Editing a nanobody against a Bosea recombinase domain protein

The target's only cysteine lay on a beta strand in the middle of the binding site, its backbone available for hydrogen bonding. The target was a resolvase/invertase-type recombinase catalytic domain-containing protein from Bosea, possibly just one domain of it, and the binder was a nanobody. All structures were modeled, so every effect on binding is a prediction, not a measurement.

Target sequence: MTVYQVKAFTRTSKENKRAASAAEALRLFREMQTGSGVTSCAVFQKGVLVSQSELERAANREQNLRA

Starting nanobody: EVQLLESGGGEVQPGGSLRLSCAASGFTFSDYAMSWYRQAPGKQREWVSTILTNGRTGYAESVKGRFTISRDNAKNTLYLQMSSLRAEDTAVYYCAAAESGYITSPRPHEEAFQYWGQGTLVTVKP

Predicted complex (target, then binder):
């Protein structure tokens, strides 16, 4: 299983949540970026920033592997 | 390969002006939010200004009214017009890029920025 970190930033704080899949990370990213006071939101895997397009592709691959 | 190359730094007297440029390559410039950060000797890097892909801008309080951020998507170049310079503006100035989907307002956190330049030094002499 792949572990992602989704971070949302306000002027004064950071919120960090873990996701076990790209699909979960994408859902969290979408939700957390709309949070009150959030100025930026990003997804990381093993400390490396993951692009939104890479995350979407990973989520699609996960769905295609479900049998 | 992504590159961000700053230029335009130098020495200037208090009250003077400089224009910084950041030439970008290796990514689709118009899809990225762009920022200037600066780091003075012995201090932590601080946010200066951001310009979003939709043209919205934000400025640190310490530079409001004195600095103007702009971008030219046709030239893949970010600018910072600096005026009324003060000794406390002395710093290395860095250009940074973040995917627009990661930036929800023009005051972002630096961890959302994927690409960084090497910096250009601005010195405001007493």
């Amino acid at each position: 299983m792949t572990v992602y970190q989704v971070k949302a930033f306000t002027r004064t704080s950071k919120e960090n949540k873990r996701a076990a899949s790209a699909a979960e990370a994408l859902r969290l990213f979408r939700e957390m970026q709309t949070g009150s006071g959030v100025t930026s939101c990003a997804v990381f895997q093993k400390g490396v920033l993951v692009s939104q397009s890479e995350l979407e592709r990973a989520a699609n691959r996960e769905q295609n592997l479900r049998a | 390969e992504v590159q961000l190359l700053e230029s335009g730094g130098g020495e200037v007297q208090p009250g003077g002006s400089l224009r910084l440029s950041c030439a970008a390559s290796g990514f689709t410039f118009s899809d990225y939010a762009m920022s200037w950060y600066r780091q003075a000797p012995g201090k932590q890097r601080e946010w200066v200004s951001t310009i979003l892909t939709n043209g919205r801008t934000g400025y640190a309080e310490s530079v409001k009214g004195r600095f103007t951020i702009s971008r030219d998507n046709a030239k893949n170049t970010l600018y910072l017009q600096m005026s009324s310079l003060r000794a406390e503006d002395t710093a290395v100035y860095y250009c940074a890029a973040a995917e627009s989907g990661y930036i929800t307002s023009p005051r972002p956190h630096e961890e959302a920025f994927q690409y960084w330049g090497q910096g250009t030094l601005v010195t405001v002499k007493p």

Numbering is sequential along each chain, with no antibody scheme. Residues from 99 to 114 belong to the binder's CDR3 loop, and all lower numbers cited belong to the target. At the start, CDR3 ran along the target strand, pairing its backbone with T39 and C41. Each mutant was built from, and compared with, the best design so far, called the reference.

The predicted outcome of F113Y for engagement of the target was a loss. F113 had only grazed target L49, and with tyrosine the binder could not be placed reliably. So marginal a contact did not explain the cost of one hydroxyl. The starting design remained the reference.

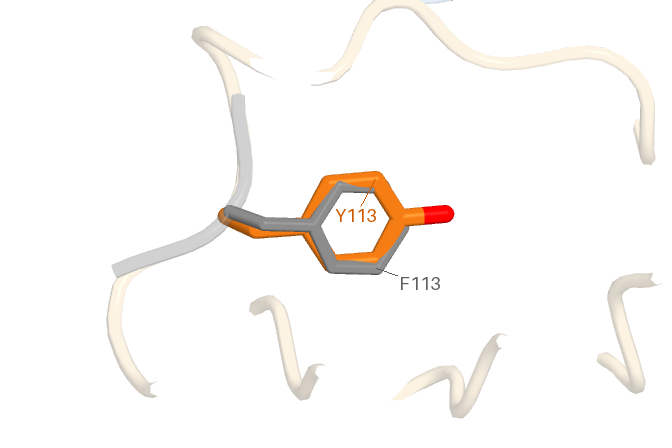
F113Y, with no target residue near enough to draw; close-ups show old side chains in gray, new ones in orange and target residues in blue. Here and below, any dashes link polar atoms that lie close in one sampled model; the text follows the consensus of the predictions, so the two can differ.

With A112F, the modeled association seemed to deteriorate sharply. A112 had rested lightly against target S40, A42 and L49, and the mutant had no dependable binding geometry. Probably a phenyl ring could not fit where a methyl group had.

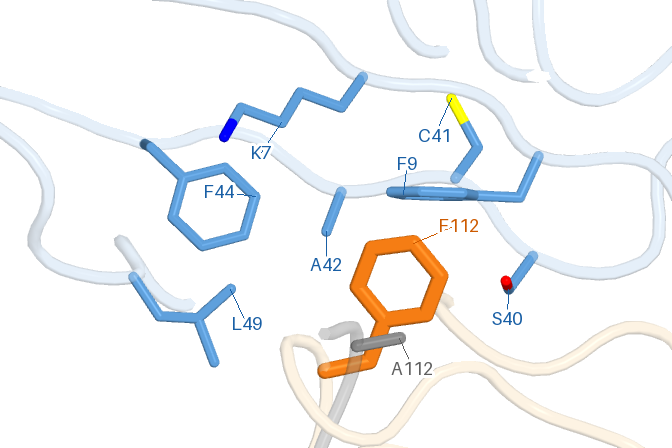
A112F among target F9, S40, A42, F44 and L49.

The expected effect of I103F with S105E on affinity was strongly detrimental. I103 had brushed target T39 and S40, while S105 had leaned on T39 and shared a backbone hydrogen bond with it. No convincing complex emerged. Either the ring or the charge might have disturbed the strand pairing.

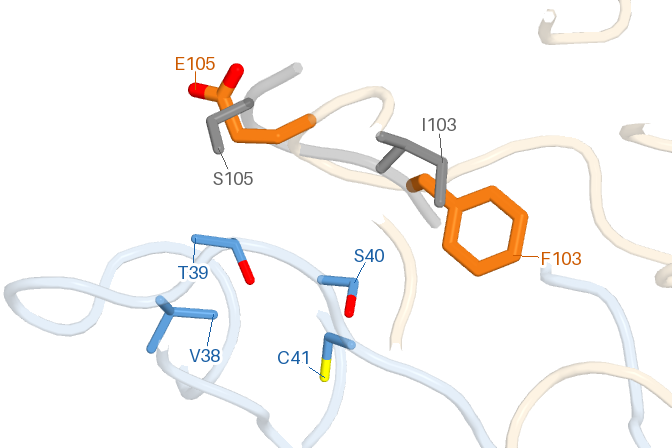
I103F and S105E beside target V38, T39, S40 and C41.

Once H109F was introduced, the nanobody became a much weaker binder in the prediction. H109 had lain against target F9, its backbone hydrogen bonded to S40, whereas the mutant's placement was uncertain. Since phenylalanine is also aromatic, histidine's smaller size or polar nitrogens probably mattered.

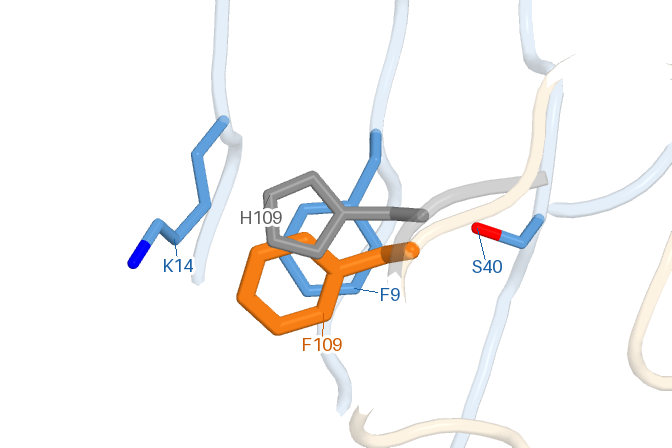
H109F with target F9, K14 and S40.

After Y102R and R107K, the binder was predicted to hold the target far more loosely than the reference did. Y102 had nestled among target F29, C41, A42, L49 and Q52, and R107 had lain against target R11. The mutant found no reliable fit. Arginine plausibly suited the largely nonpolar patch poorly, though the two edits were not separated.

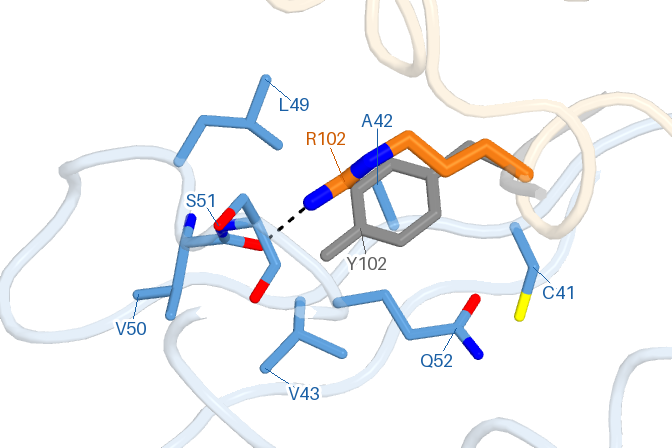
Y102R near target C41, A42, L49, V50 and Q52.

For Y102V, the computed outcome was a loss of engagement. Valine kept the backbone pairing with target C41 but gave up tyrosine's packing and its hydrogen bonds to the backbone of V50 and Q52. This suggested that the side chain contributed binding beyond what the main chain supplied.

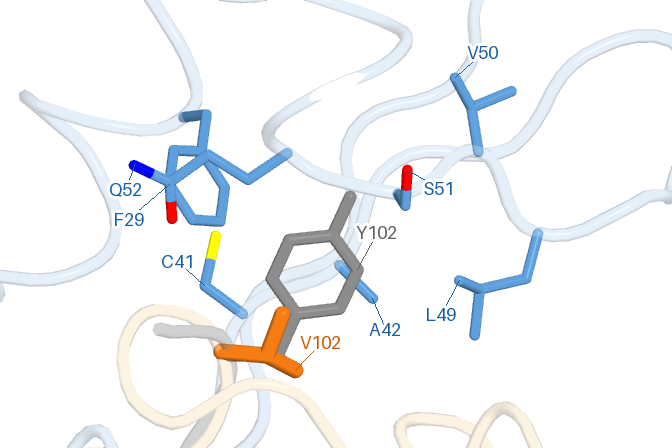
Y102V with target F29, C41, A42, L49 and Q52.

With T104N and A112F, predicted association appeared to fall steeply, and no trustworthy arrangement was found. T104 had hydrogen bonded to the backbone of target V38 and T39. Because A112F alone had been very damaging, this mutant said little about asparagine.

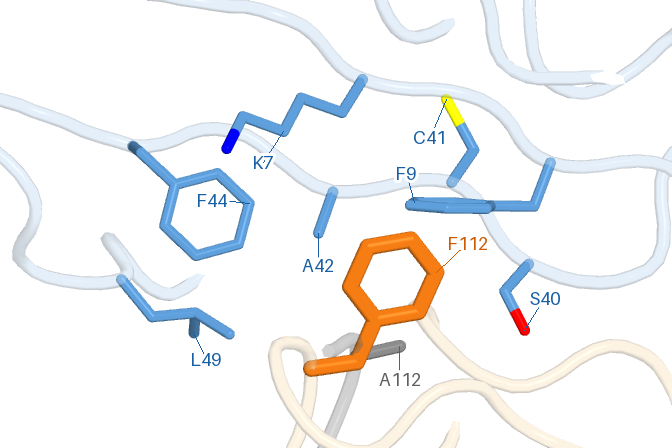
A112F with target K7, F9, S40, A42 and L49.

The predicted effect of R107P on affinity was beneficial. R107 had placed its positive charge close to that of target R11. Proline still touched R11 and kept the backbone hydrogen bond to T39, so relief of repulsion was a likely reason, perhaps helped by a stiffer loop. Elsewhere, E99 gained a hydrogen bond to target Q52, and S105 lost its packing against T39. This mutant became the reference.

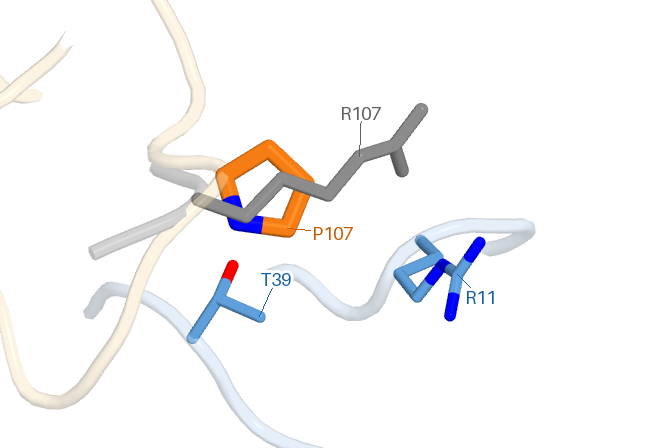
R107P beside target R11 and T39.

Once Y102W and P108Y were introduced, the nanobody was expected to bind far more weakly. Y102 had occupied the patch around target F29, A42 and L49, and P108 had just reached T39 and S40. The mutant could not be positioned with confidence. Both edits added bulk and one removed a rigid proline, so either could have been responsible.

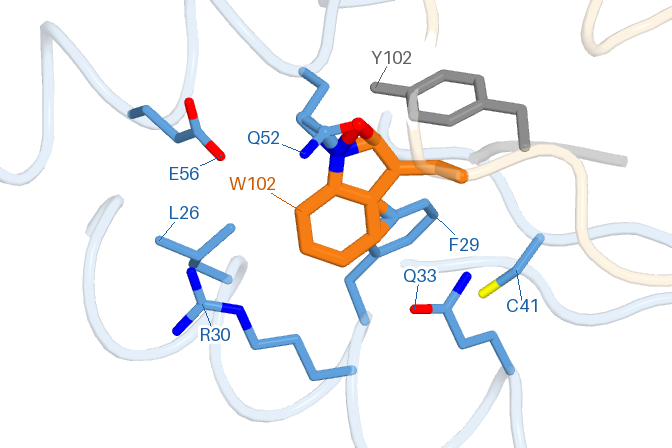
Y102W among target F29, Q33, C41, Q52 and E56.

After F113Y, now made alongside P107, the modeled binder held on much more loosely than the reference. Tyrosine skimmed target L49 just as phenylalanine had, while the hydrogen bond from E99 to Q52 disappeared. These small changes hardly accounted for so large a loss, but the edit had now hurt in two backgrounds.

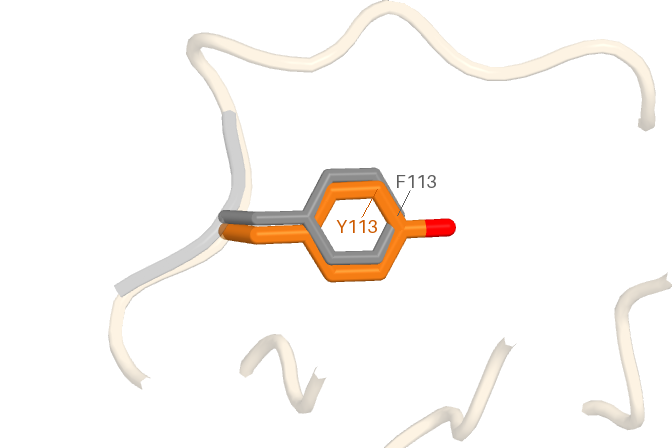
F113Y, with no target residue close enough to be shown.

The predicted outcome of E99D with G101E was essentially no change. D99 kept the hydrogen bond to the backbone of target Q52 but lost the other bond to Q52 and the contact with S51. E101 added packing against Q52, and Y102 gained contact with C41, V50 and S51, while the T104 side chain released the backbone of V38 and T39. Gains and losses may have cancelled, and the reference stayed.

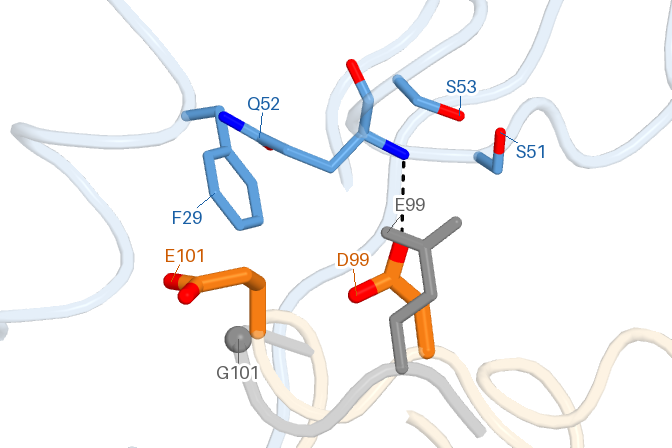
E99D and G101E near target F29, S51, Q52 and S53.

With G101R, the computed association seemed to hold. Arginine retained the backbone hydrogen bond to target Q33, touched Q52 and formed a salt bridge with E56. However, E99 lost a hydrogen bond to Q52, and T104 traded its side-chain hydrogen bonds for packing against T39. The new salt bridge brought no net benefit, and the edit was not kept.

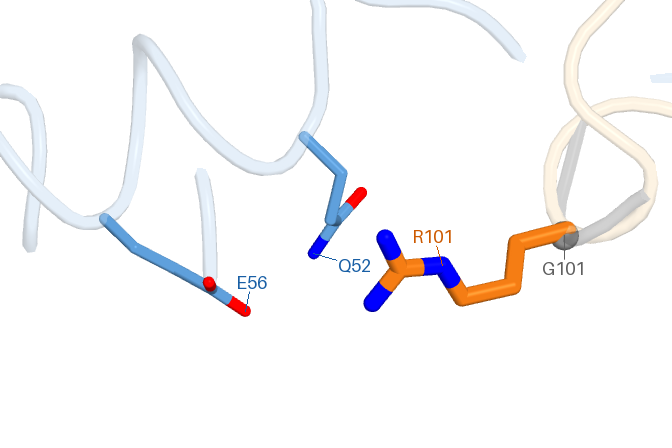
G101R with target Q52 and E56.

The expected effect of S105G with Q114R on affinity was favorable. G105 preserved serine's backbone pairing with target T39. R114 lay against target L49 as glutamine had, and added a salt bridge to E54 on a helix. Arginine's aliphatic stem and charged tip could serve both neighbors, although this mutant alone could not divide the credit. Both edits entered the reference.

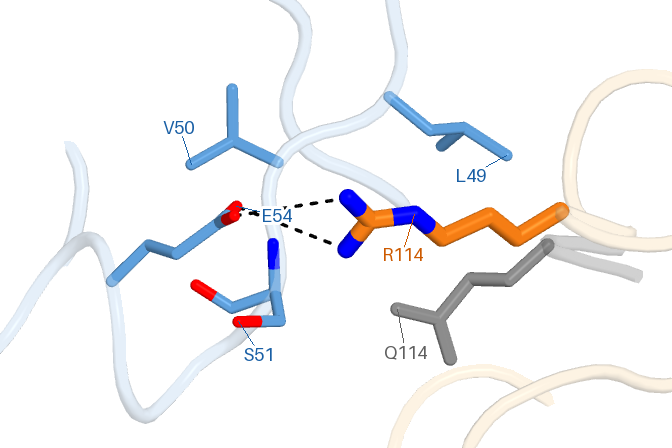
Q114R beside target L49, V50, S51 and E54.

Once I103F and T104K were introduced, predicted binding became much weaker. F103 only grazed target T39, where isoleucine had also reached S40. K104 kept the backbone pairing with T39 and rested on Q33 and T39, but lacked threonine's side-chain hydrogen bonds. G101 also lost its bond to Q33, and Y102 its contact with Q52, suggesting that the larger residues had shifted the loop.

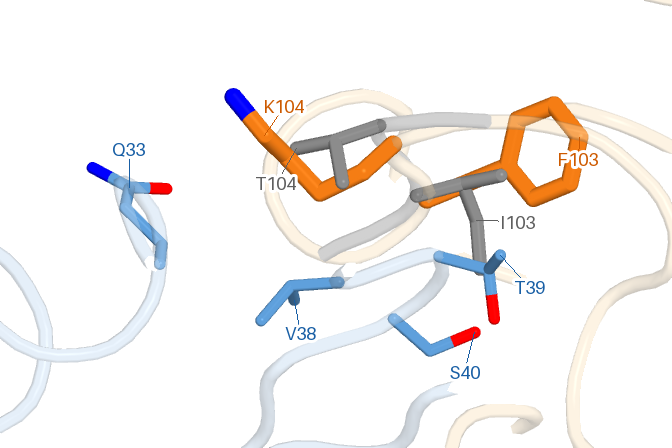
I103F and T104K with target Q33, V38, T39 and S40.

After E99D alone, the binder was predicted to hold the target more tightly than the reference did. Aspartate kept glutamate's contact with target Q52 and the hydrogen bond to its backbone, while losing contact with S51. The contacts did not explain the gain. The same edit had been neutral alongside G101E, so its value apparently depended on its partner or background. This mutant became the reference.

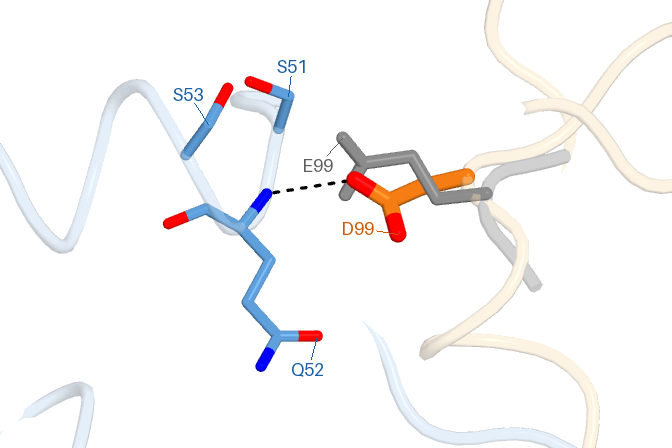
E99D near target S51, Q52 and S53.

The computed outcome of R114N for engagement was a large loss. Asparagine still touched target L49, but, being short and neutral, formed no salt bridge with E54. This single edit supported the inference that the charge pair was valuable, and R114 was retained.

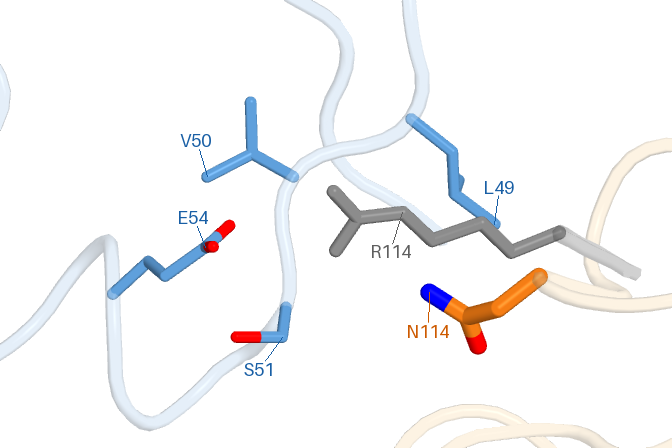
R114N beside target L49, V50, S51 and E54.

With G101P, modeled association appeared unchanged. Proline preserved the backbone hydrogen bond to target Q33 and added contact with Q52, while D99 came against S51. As with glutamate and arginine here, reaching Q52 brought no evident advantage, and glycine stayed.

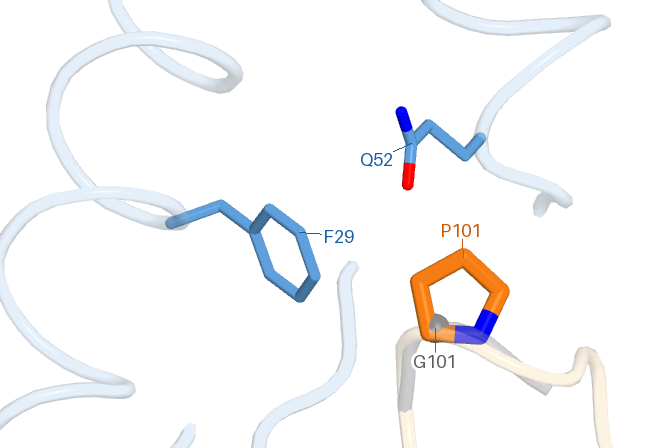
G101P with target F29 and Q52.

The predicted effect of I103F with T104K, repeated with D99 in place, was detrimental to affinity. F103 again only brushed target T39. K104 now touched Q33, V38, T39 and S40 and hydrogen bonded to Q33, while G101 lost its own bond to Q33. The broader packing seemingly failed to replace threonine's bonds to the target backbone, though F103 may have shared the blame.

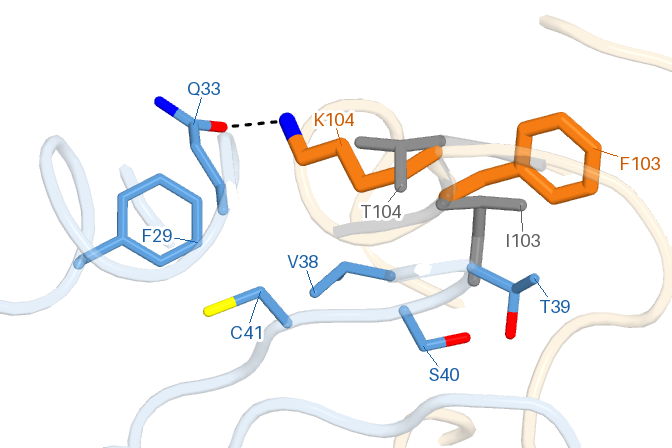
I103F and T104K among target Q33, V38, T39, S40 and C41.

Once G105S and P106G were introduced, the nanobody became a weaker binder in the model. S105 lacked glycine's backbone bond to target T39 and made no lasting contact, while G106, like proline, scarcely met T39. T104 gained packing against T39, and R114 lost it against L49. Serine had paired with T39 in the starting design, so losing proline's rigidity was a plausible, unproven cause. Neither edit was kept.

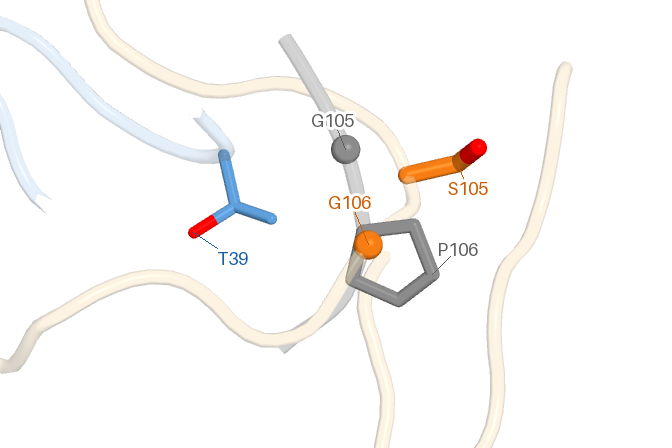
G105S and P106G beside target T39.

The best design overall carried E99D, S105G, R107P and Q114R. It was predicted to bind far better than the starting nanobody, and its interface was modeled with confidence.

Final nanobody: EVQLLESGGGEVQPGGSLRLSCAASGFTFSDYAMSWYRQAPGKQREWVSTILTNGRTGYAESVKGRFTISRDNAKNTLYLQMSSLRAEDTAVYYCAAADSGYITGPPPHEEAFRYWGQGTLVTVKP

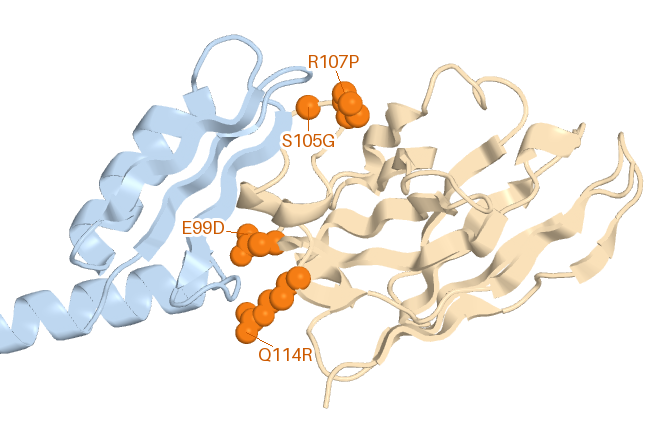
The whole final complex, with the target in pale blue, the binder in pale orange and the side chains that differ from the start as orange spheres.

The predictions favored a CDR3 that paired its backbone with the target strand, through Y102 to C41 and through T104 and G105 to T39. Position 102 was best served by tyrosine, with a ring for the patch around target F29, A42 and L49 and a hydroxyl for the backbone of V50. Threonine at 104 offered short-reach hydrogen bonds, although it was never edited alone. Histidine was preferred to phenylalanine at 109, against target F9, and E111, never varied, formed salt bridges with target K7 and K14.

The predictions also favored neutral proline at 107 beside target R11, a long positive side chain at 114 reaching E54, and, in the later background, a short acid at 99 near Q52. Position 101 tolerated several side chains without gain. The changes to avoid were a bulky ring at 112, tyrosine at 113, replacement of Y102 and loss of the charge at 114, along with, on the weaker evidence of paired edits, larger residues at 103 to 105 and removal of the prolines at 106 and 108.